Mutations in a minibinder against a bacterial peroxiredoxin

The target is a bacterial thioredoxin-dependent peroxiredoxin.

Target sequence: MDVKYEFTLPSSSGADFHSAEHLPLVVYFYPKDSTLGCTTEGLDFNARLEQFEALGYTVVGISRDGVKAHQNFCAKQGFRFELLSDKDETVCRLFDVIKLKKLYGKESLGIERSTFVLNKDGEIAHEWRKVKVAGHAQEVLETLSR

Starting binder sequence: HHHHPPPLSPREKQELLEDLMERYDDLEFFLDMLRKELPKAPPKERKKIIKEMRVVIKEMIIVLKKMQKLQ

Here is the predicted structure of the unmutated complex.
Amino acid sequence: MDVKYEFTLPSSSGADFHSAEHLPLVVYFYPKDSTLGCTTEGLDFNARLEQFEALGYTVVGISRDGVKAHQNFCAKQGFRFELLSDKDETVCRLFDVIKLKKLYGKESLGIERSTFVLNKDGEIAHEWRKVKVAGHAQEVLETLSR
Amino acid sequence: HHHHPPPLSPREKQELLEDLMERYDDLEFFLDMLRKELPKAPPKERKKIIKEMRVVIKEMIIVLKKMQKLQ
């Protein structure tokens, strides 16, 4: 039984992004705009965007930041793909990417850096969890090129 | 009387930089969590949160300096 993933989120474009209209889709989840790791990850996907598009894929990033923060982040970094705003974590929970983080003996729930590839039917074809940024966008691209 | 550890290889430098970046991301996440908690906290707890934020910021500065030295 195949599980289909479909969502709608406000976008850095200023409009709603409807995932079903943009299949197949690379979706990456990241903790927060304008941080060091999230900037590096976004730049790595952006550097490869034309290659993803040549293979037929749309690329989007999702975090809990608002649309205005996403617009500022895209403008500052020159991202040519969209960032989507999941303030209430509905889509984050759909993909099960909210995980417990621990630091200084304290615990908090946050986005675990993850990437999913949705095929033309909206099913997960590929999944990466606990992503380390270095080399990741290239690994996704290489996986889709096979 | 001088024994110096060998300098890090390019691969070892890259691995350390990746670990430092990951640590920095965790610190940024934790700082943001504390920022969101601060306005919701009773006044006495706010002072504790501010002290915790200062500790996190100090470590973030240390991690950034280490990354700069490796480049």

All structures and binding effects described here come from computation, and none is a laboratory measurement.

The first mutant changes phenylalanine 30 to asparagine and glutamate 59 to leucine. In the starting design, the initial baseline, Phe30 on helix 1 rests against target Leu103 and Lys106, and Glu59 on helix 2 hydrogen-bonds to target Tyr104. Predicted binding is reduced, and no reliable bound structure emerges. Losing either the aromatic surface or the hydrogen-bond acceptor could be responsible.

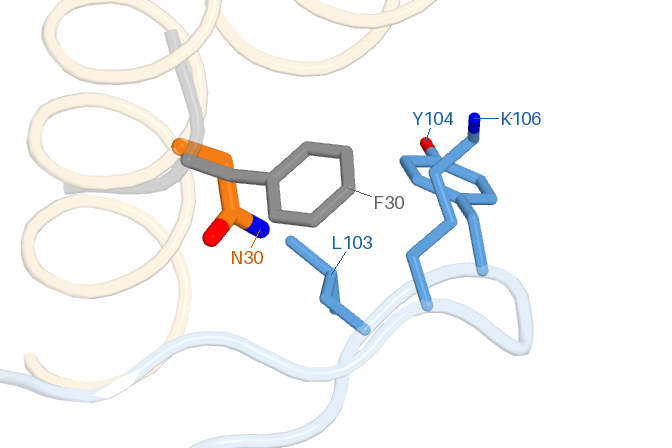
Phenylalanine 30 to asparagine, overlaid on the baseline pose near target Leu103, Tyr104 and Lys106, with the old side chain gray, the new one orange and target residues blue. Here and below, any dashes link polar atoms that lie close in one sampled model; the description keeps to bonds found in a majority of the models.

The next mutant changes only glutamate 59 to tryptophan, replacing the partner of target Tyr104. It ranks worse, and its position on the target is uncertain. A bulky indole probably cannot substitute for a carboxylate that accepts a hydrogen bond from the tyrosine.

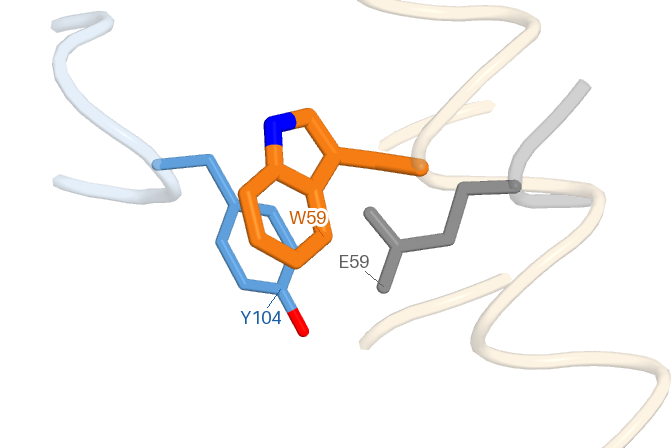
Glutamate 59 to tryptophan, beside target Tyr104.

Glutamate 59 to tryptophan is then paired with glutamate 28 to leucine. Binder Glu28, on helix 1, lies against target Thr35 and hydrogen-bonds to the backbone of Leu36. Predicted binding is reduced, again without a dependable pose. Leucine cannot make that bond, but the tryptophan is unfavorable alone, so the leucine's effect is unknown.

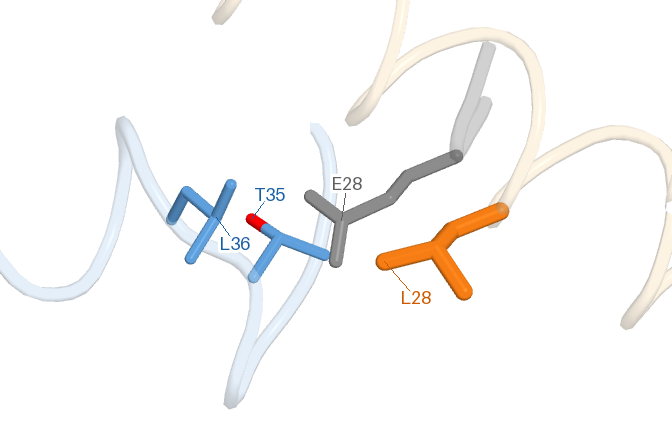
Glutamate 28 to leucine, with target Thr35 and Leu36.

Glutamate 18 to glycine removes a helix 1 side chain that contacts target Ala134. This mutant ranks better and becomes the baseline. Gly18 only grazes target Lys132 and Ala134, while binder Gln14 now meets Ala134. Glycine usually destabilizes a helix, but here the extra room may let the helix settle against the target loop.

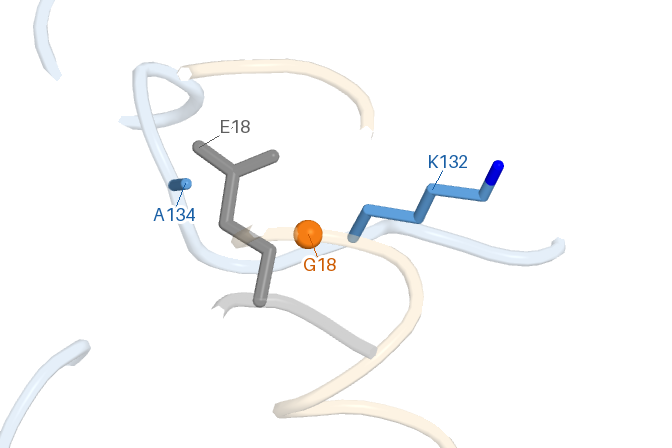
Glutamate 18 to glycine, near target Lys132 and Ala134.

Aspartate 19 to glutamate is combined with lysine 58 to alanine. Binder Asp19 forms a salt bridge with target Lys132, whereas Lys58 on helix 2 has no persistent target contact. Predicted binding is essentially unchanged, and the baseline stays. Glu19 makes only marginal contact with Lys132, and Ala58 has no steady partner. Binder Met21 gains contact with target Gly37 as Gln14 loses Ala134, so the changes may offset one another.

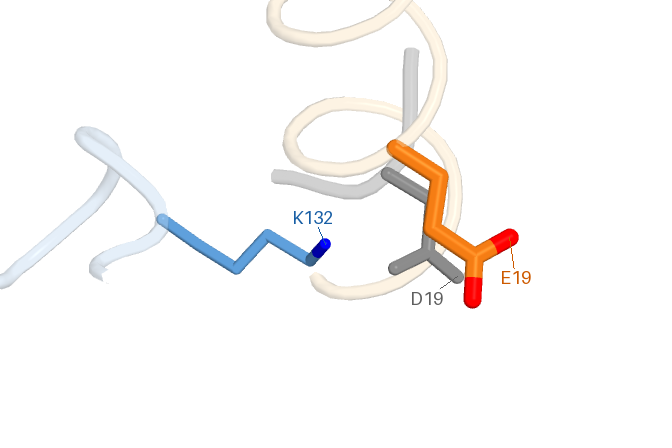
Aspartate 19 to glutamate, beside target Lys132.

Another mutant changes aspartate 19 to serine and arginine 23 to glutamate. Besides the bridge from Asp19 to target Lys132, this concerns the light contact of binder Arg23 with target Leu103 and Tyr104. It ranks worse and cannot be placed reliably on the target. Either the loss of charge at 19 or its reversal at 23 could explain the result.

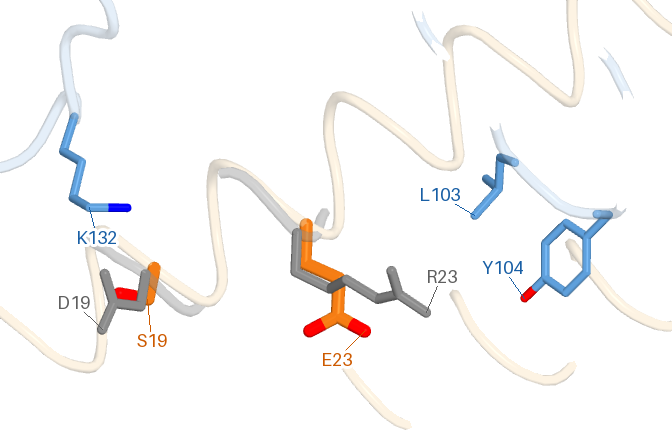
Aspartate 19 to serine and arginine 23 to glutamate, with target Leu103, Tyr104 and Lys132.

Aspartate 25 to serine and phenylalanine 29 to isoleucine alter the middle of helix 1. Asp25 hydrogen-bonds to the backbone of target Gly37 and pairs with Arg113, while Phe29 lies against target Lys101, Ser108 and Gly110. Predicted binding is improved, and both mutations are carried forward. Ser25 keeps the backbone bond, and Ile29 contacts a different patch, target Pro31 and Lys32. Binder Glu22 takes over the salt bridge to Arg113 and touches Lys132, and Glu28 adds packing against target Leu36. The smaller side chains may seat the helix better, though their contributions cannot be separated.

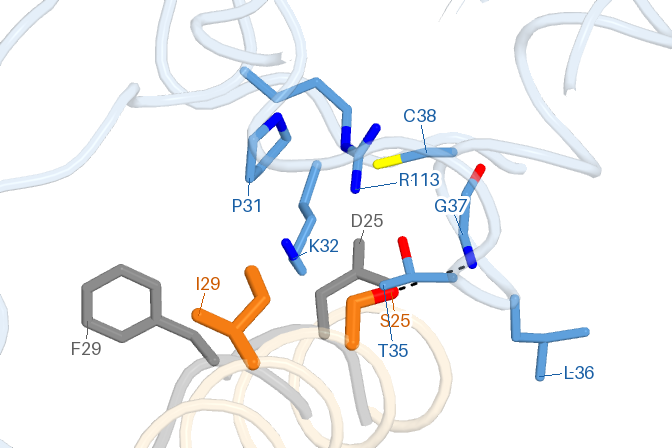
Phenylalanine 29 to isoleucine and aspartate 25 to serine, with target Pro31, Lys32, Thr35 to Cys38 and Arg113.

The following mutant changes glutamate 15 to aspartate and glutamate 22 to asparagine. Glu15 has no lasting target contact, and Glu22 holds its new contacts with target Arg113 and Lys132. The pair ranks better and enters the baseline. Asp15 just brushes Lys132, while Asn22 hydrogen-bonds to Arg113 and the backbone of target Val131. Binder Leu17 and Asp19 gain packing against target Ala134 and Lys132, respectively, although binder Glu28 and Asp32 lose theirs against target Leu36 and Lys32. An amide can both donate and accept hydrogen bonds, which may suit this site, but Asn22 is not tested alone.

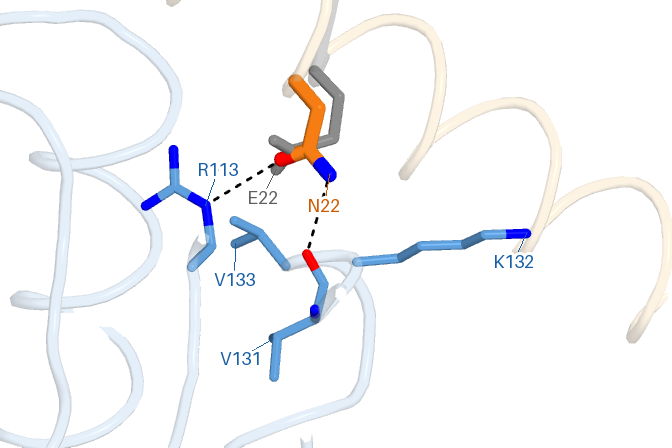
Glutamate 22 to asparagine, with target Arg113, Val131, Lys132 and Val133.

Asparagine 22 to tryptophan is next combined with valine 56 to arginine. Asn22 supplies the bonds to target Arg113 and Val131, and Val56 on helix 2 sits against target Tyr104. Predicted binding is greatly reduced, with no trustworthy pose. Tryptophan may crowd a polar site, and arginine puts a long, charged side chain at a small nonpolar contact; either could be disruptive.

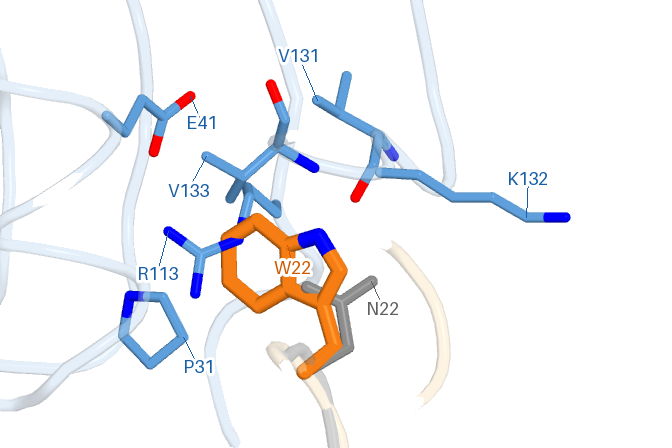
Asparagine 22 to tryptophan, overlaid on the baseline pose with target Pro31, Glu41, Arg113 and Val131 to Val133.

Glutamine 14 to threonine and phenylalanine 30 to threonine affect separate parts of helix 1. Gln14 touches target Ala134, and Phe30 now spans target Leu103, Tyr104 and Lys106. The mutant ranks far worse. Thr14 still reaches Ala134, but Thr30 retains only Leu103. Binder Glu59 loses its bond to Tyr104, although Glu28 regains packing against target Leu36. The missing ring is the likelier cause, consistent with the mutant carrying asparagine at 30, though neither isolates this position.

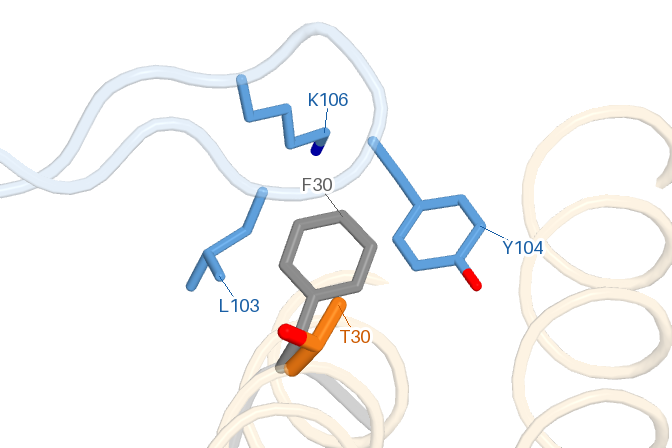
Phenylalanine 30 to threonine, with target Leu103, Tyr104 and Lys106.

Leucine 27 to alanine is tested with glutamate 37 to aspartate. Binder Leu27 leans on target Tyr104, and binder Glu37 lightly touches target Lys106. Predicted binding is reduced. Ala27 scarcely reaches the tyrosine, and Asp37 has no steady contact. Binder Asp26 picks up target Leu103, but Val55 and Glu59 both lose Tyr104, suggesting that the shorter side chains loosen the binder's hold on this region.

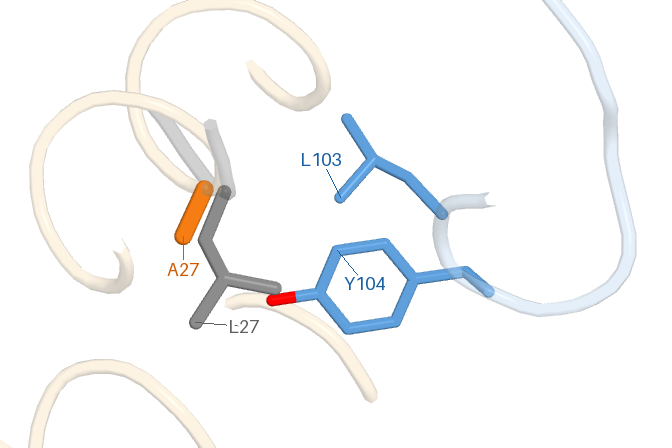
Leucine 27 to alanine, near target Leu103 and Tyr104.

Arginine 23 to glutamine replaces a binder residue that only skims target Leu103 and Tyr104. This single mutant ranks worse. Gln23 makes no persistent target contact, and the bond from binder Glu59 to Tyr104 disappears. Arginine may help to position that glutamate or the tyrosine, an indirect role that would also fit the result with glutamate at 23.

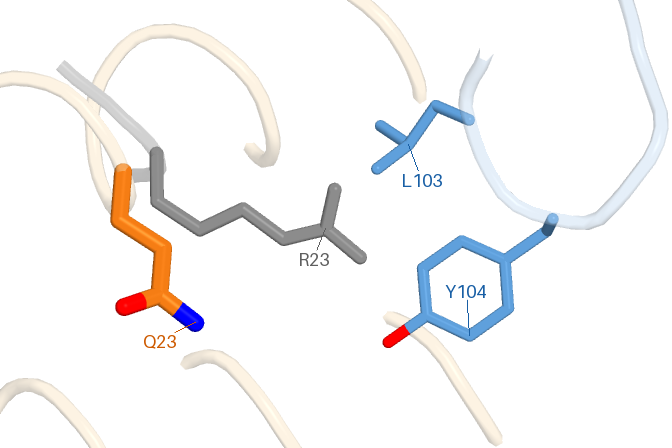
Arginine 23 to glutamine, near target Leu103 and Tyr104.

The next mutant changes methionine 21 to leucine and valine 55 to alanine. Met21 on helix 1 now contacts target Thr40 and Val133, while Val55 on helix 2 rests on target Tyr104. Predicted binding is improved, making this the baseline. Leu21 keeps the methionine's contacts and adds target Leu36 and Gly37, and the backbone of Ala55 hydrogen-bonds to Tyr104. Binder Ser25 gains a bond to target Thr35, while Leu27 loses its packing on Tyr104. Leucine may fill its hollow better and alanine may let the tyrosine approach helix 2, so either could contribute.

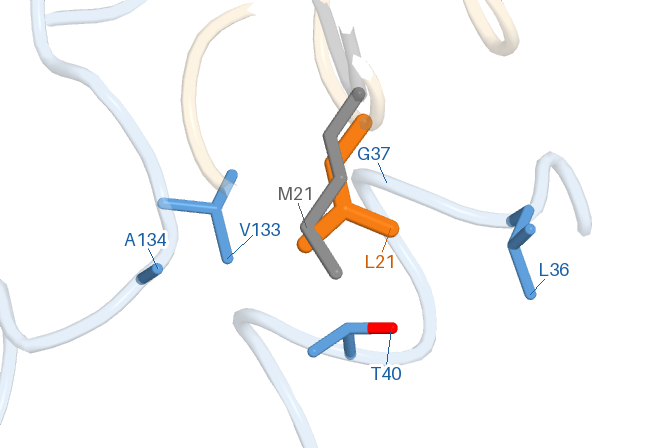
Methionine 21 to leucine, with target Leu36, Gly37, Thr40, Val133 and Ala134.

Leucine 21 to valine and glutamate 59 to methionine alter the residue in that hollow and the acceptor for target Tyr104. The result ranks far worse. Val21 makes only slight contact with target Gly37, and Met59 touches Tyr104 without a hydrogen bond. The binder also loses the Leu17 contact with target Ala134, the Asn22 bond to Arg113 and the Ala55 bond to Tyr104. A restored salt bridge from binder Asp32 to target Lys32 does not compensate. Valine is probably too short, and methionine, like leucine and tryptophan at 59, lacks the carboxylate.

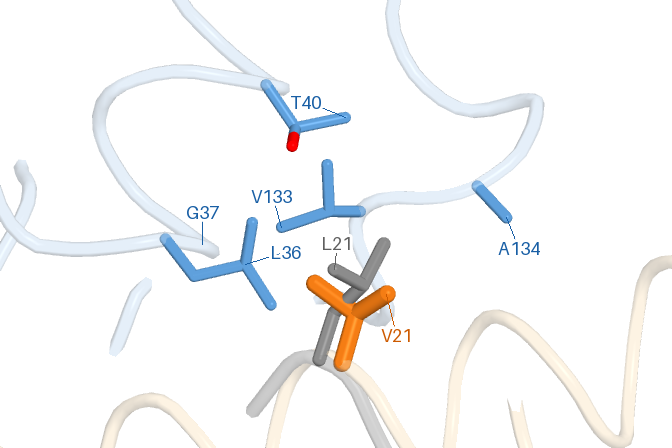
Leucine 21 to valine, with target Leu36, Gly37, Thr40, Val133 and Ala134.

Serine 9 to threonine accompanies tyrosine 24 to glutamine. Ser9, in a binder loop, has no steady target contact, and Tyr24 on helix 1 lies against target Leu36. Predicted binding is about the same, so neither mutation is kept. Thr9 likewise has no partner, Gln24 preserves the Leu36 contact, and binder Ser25 adds a bond to the backbone of target Cys38. An aromatic ring appears dispensable at 24.

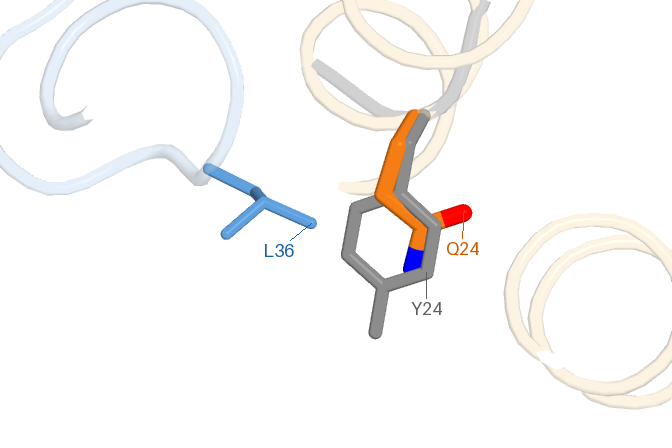
Tyrosine 24 to glutamine, beside target Leu36.

Aspartate 19 to glutamate returns, this time with tyrosine 24 to histidine. Asp19 packs against and forms a salt bridge with target Lys132, and Tyr24 touches target Leu36. This mutant ranks better and replaces the baseline. Glu19 and His24 preserve those interactions, and binder Ser25 again bonds to the backbone of target Cys38. That bond also appears with Gln24, which brings no gain, so the contacts do not explain the improvement.

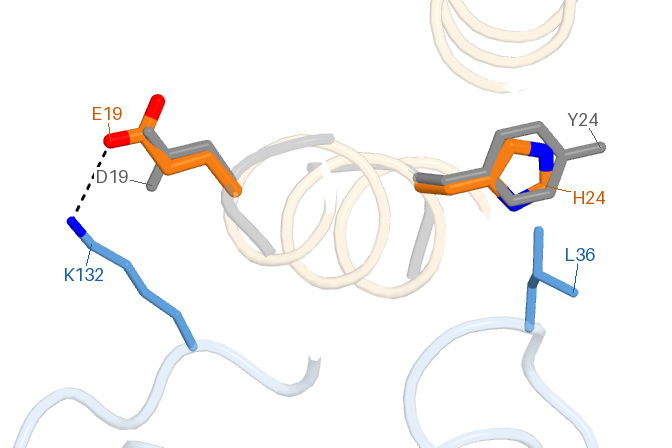
Aspartate 19 to glutamate and tyrosine 24 to histidine, with target Leu36 and Lys132.

Aspartate 32 to glutamate is paired with glutamate 59 to aspartate. Binder Asp32 currently has no stable target contact, and Glu59 hydrogen-bonds to target Tyr104. Predicted binding is effectively unchanged, and the baseline is retained. Glu32 finds no partner, while Asp59 keeps the hydrogen bond. Binder Leu27 regains Tyr104 as Ala55 loses its backbone bond to it. The carboxylate at 59 seems to matter more than the length of the side chain.

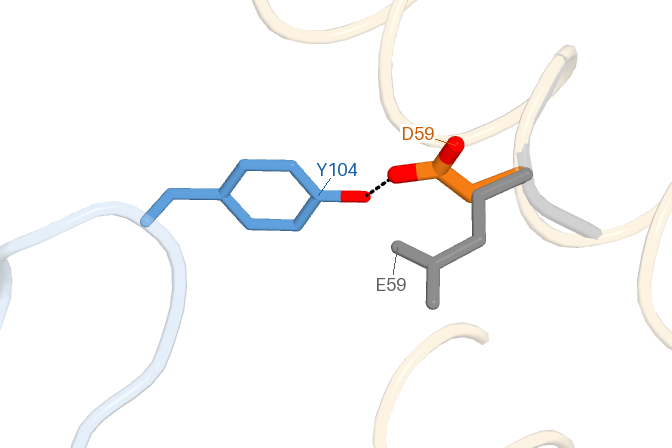
Glutamate 59 to aspartate, beside target Tyr104.

The best design is the mutant that introduces Glu19 and His24, and it also carries Asp15, Gly18, Leu21, Asn22, Ser25, Ile29 and Ala55. It ranks far better than the starting design, and its interface is predicted with confidence.

Final binder sequence: HHHHPPPLSPREKQDLLGELLNRHSDLEIFLDMLRKELPKAPPKERKKIIKEMRAVIKEMIIVLKKMQKLQ

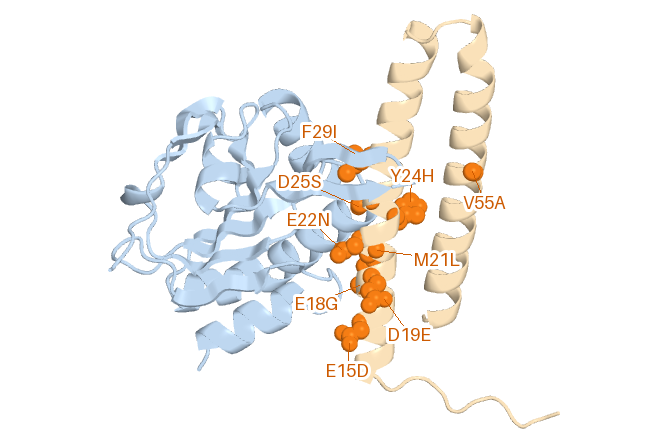
The final complex, with the target pale blue, the binder pale orange and side chains that differ from the start as orange spheres.

The predictions favor a binder whose first helix follows the target surface closely, although most of the evidence comes from paired mutations. Glycine is preferred to glutamate at binder position 18, with Gln14 and Leu17 against target Ala134. Leucine at 21 fills the space among target Leu36, Gly37, Thr40 and Val133, and isoleucine at 29 meets target Pro31 and Lys32. Compact polar residues supply the hydrogen bonds: Asn22 to target Arg113 and Val131, and Ser25 to target Thr35 and the backbone of Gly37 and Cys38. Binder Glu28 bonds to the backbone of target Leu36, a residue also contacted by His24 and Met67. Acidic side chains meet the target's lysines, with Glu19 at Lys132, Asp26 at Lys101, and Glu37 and Glu52 at Lys106.

Around target Tyr104, the predictions favor the phenylalanine ring at binder position 30, small nonpolar residues at 55 and 56, a carboxylate of either length at 59, and retention of Arg23 and Leu27. They argue most directly against tryptophan at 59 and glutamine at 23. With less certainty about individual effects, they also disfavor other nonpolar residues at 59, small polar residues at 30, valine at 21, serine at 19, and the combination of tryptophan at 22 with arginine at 56.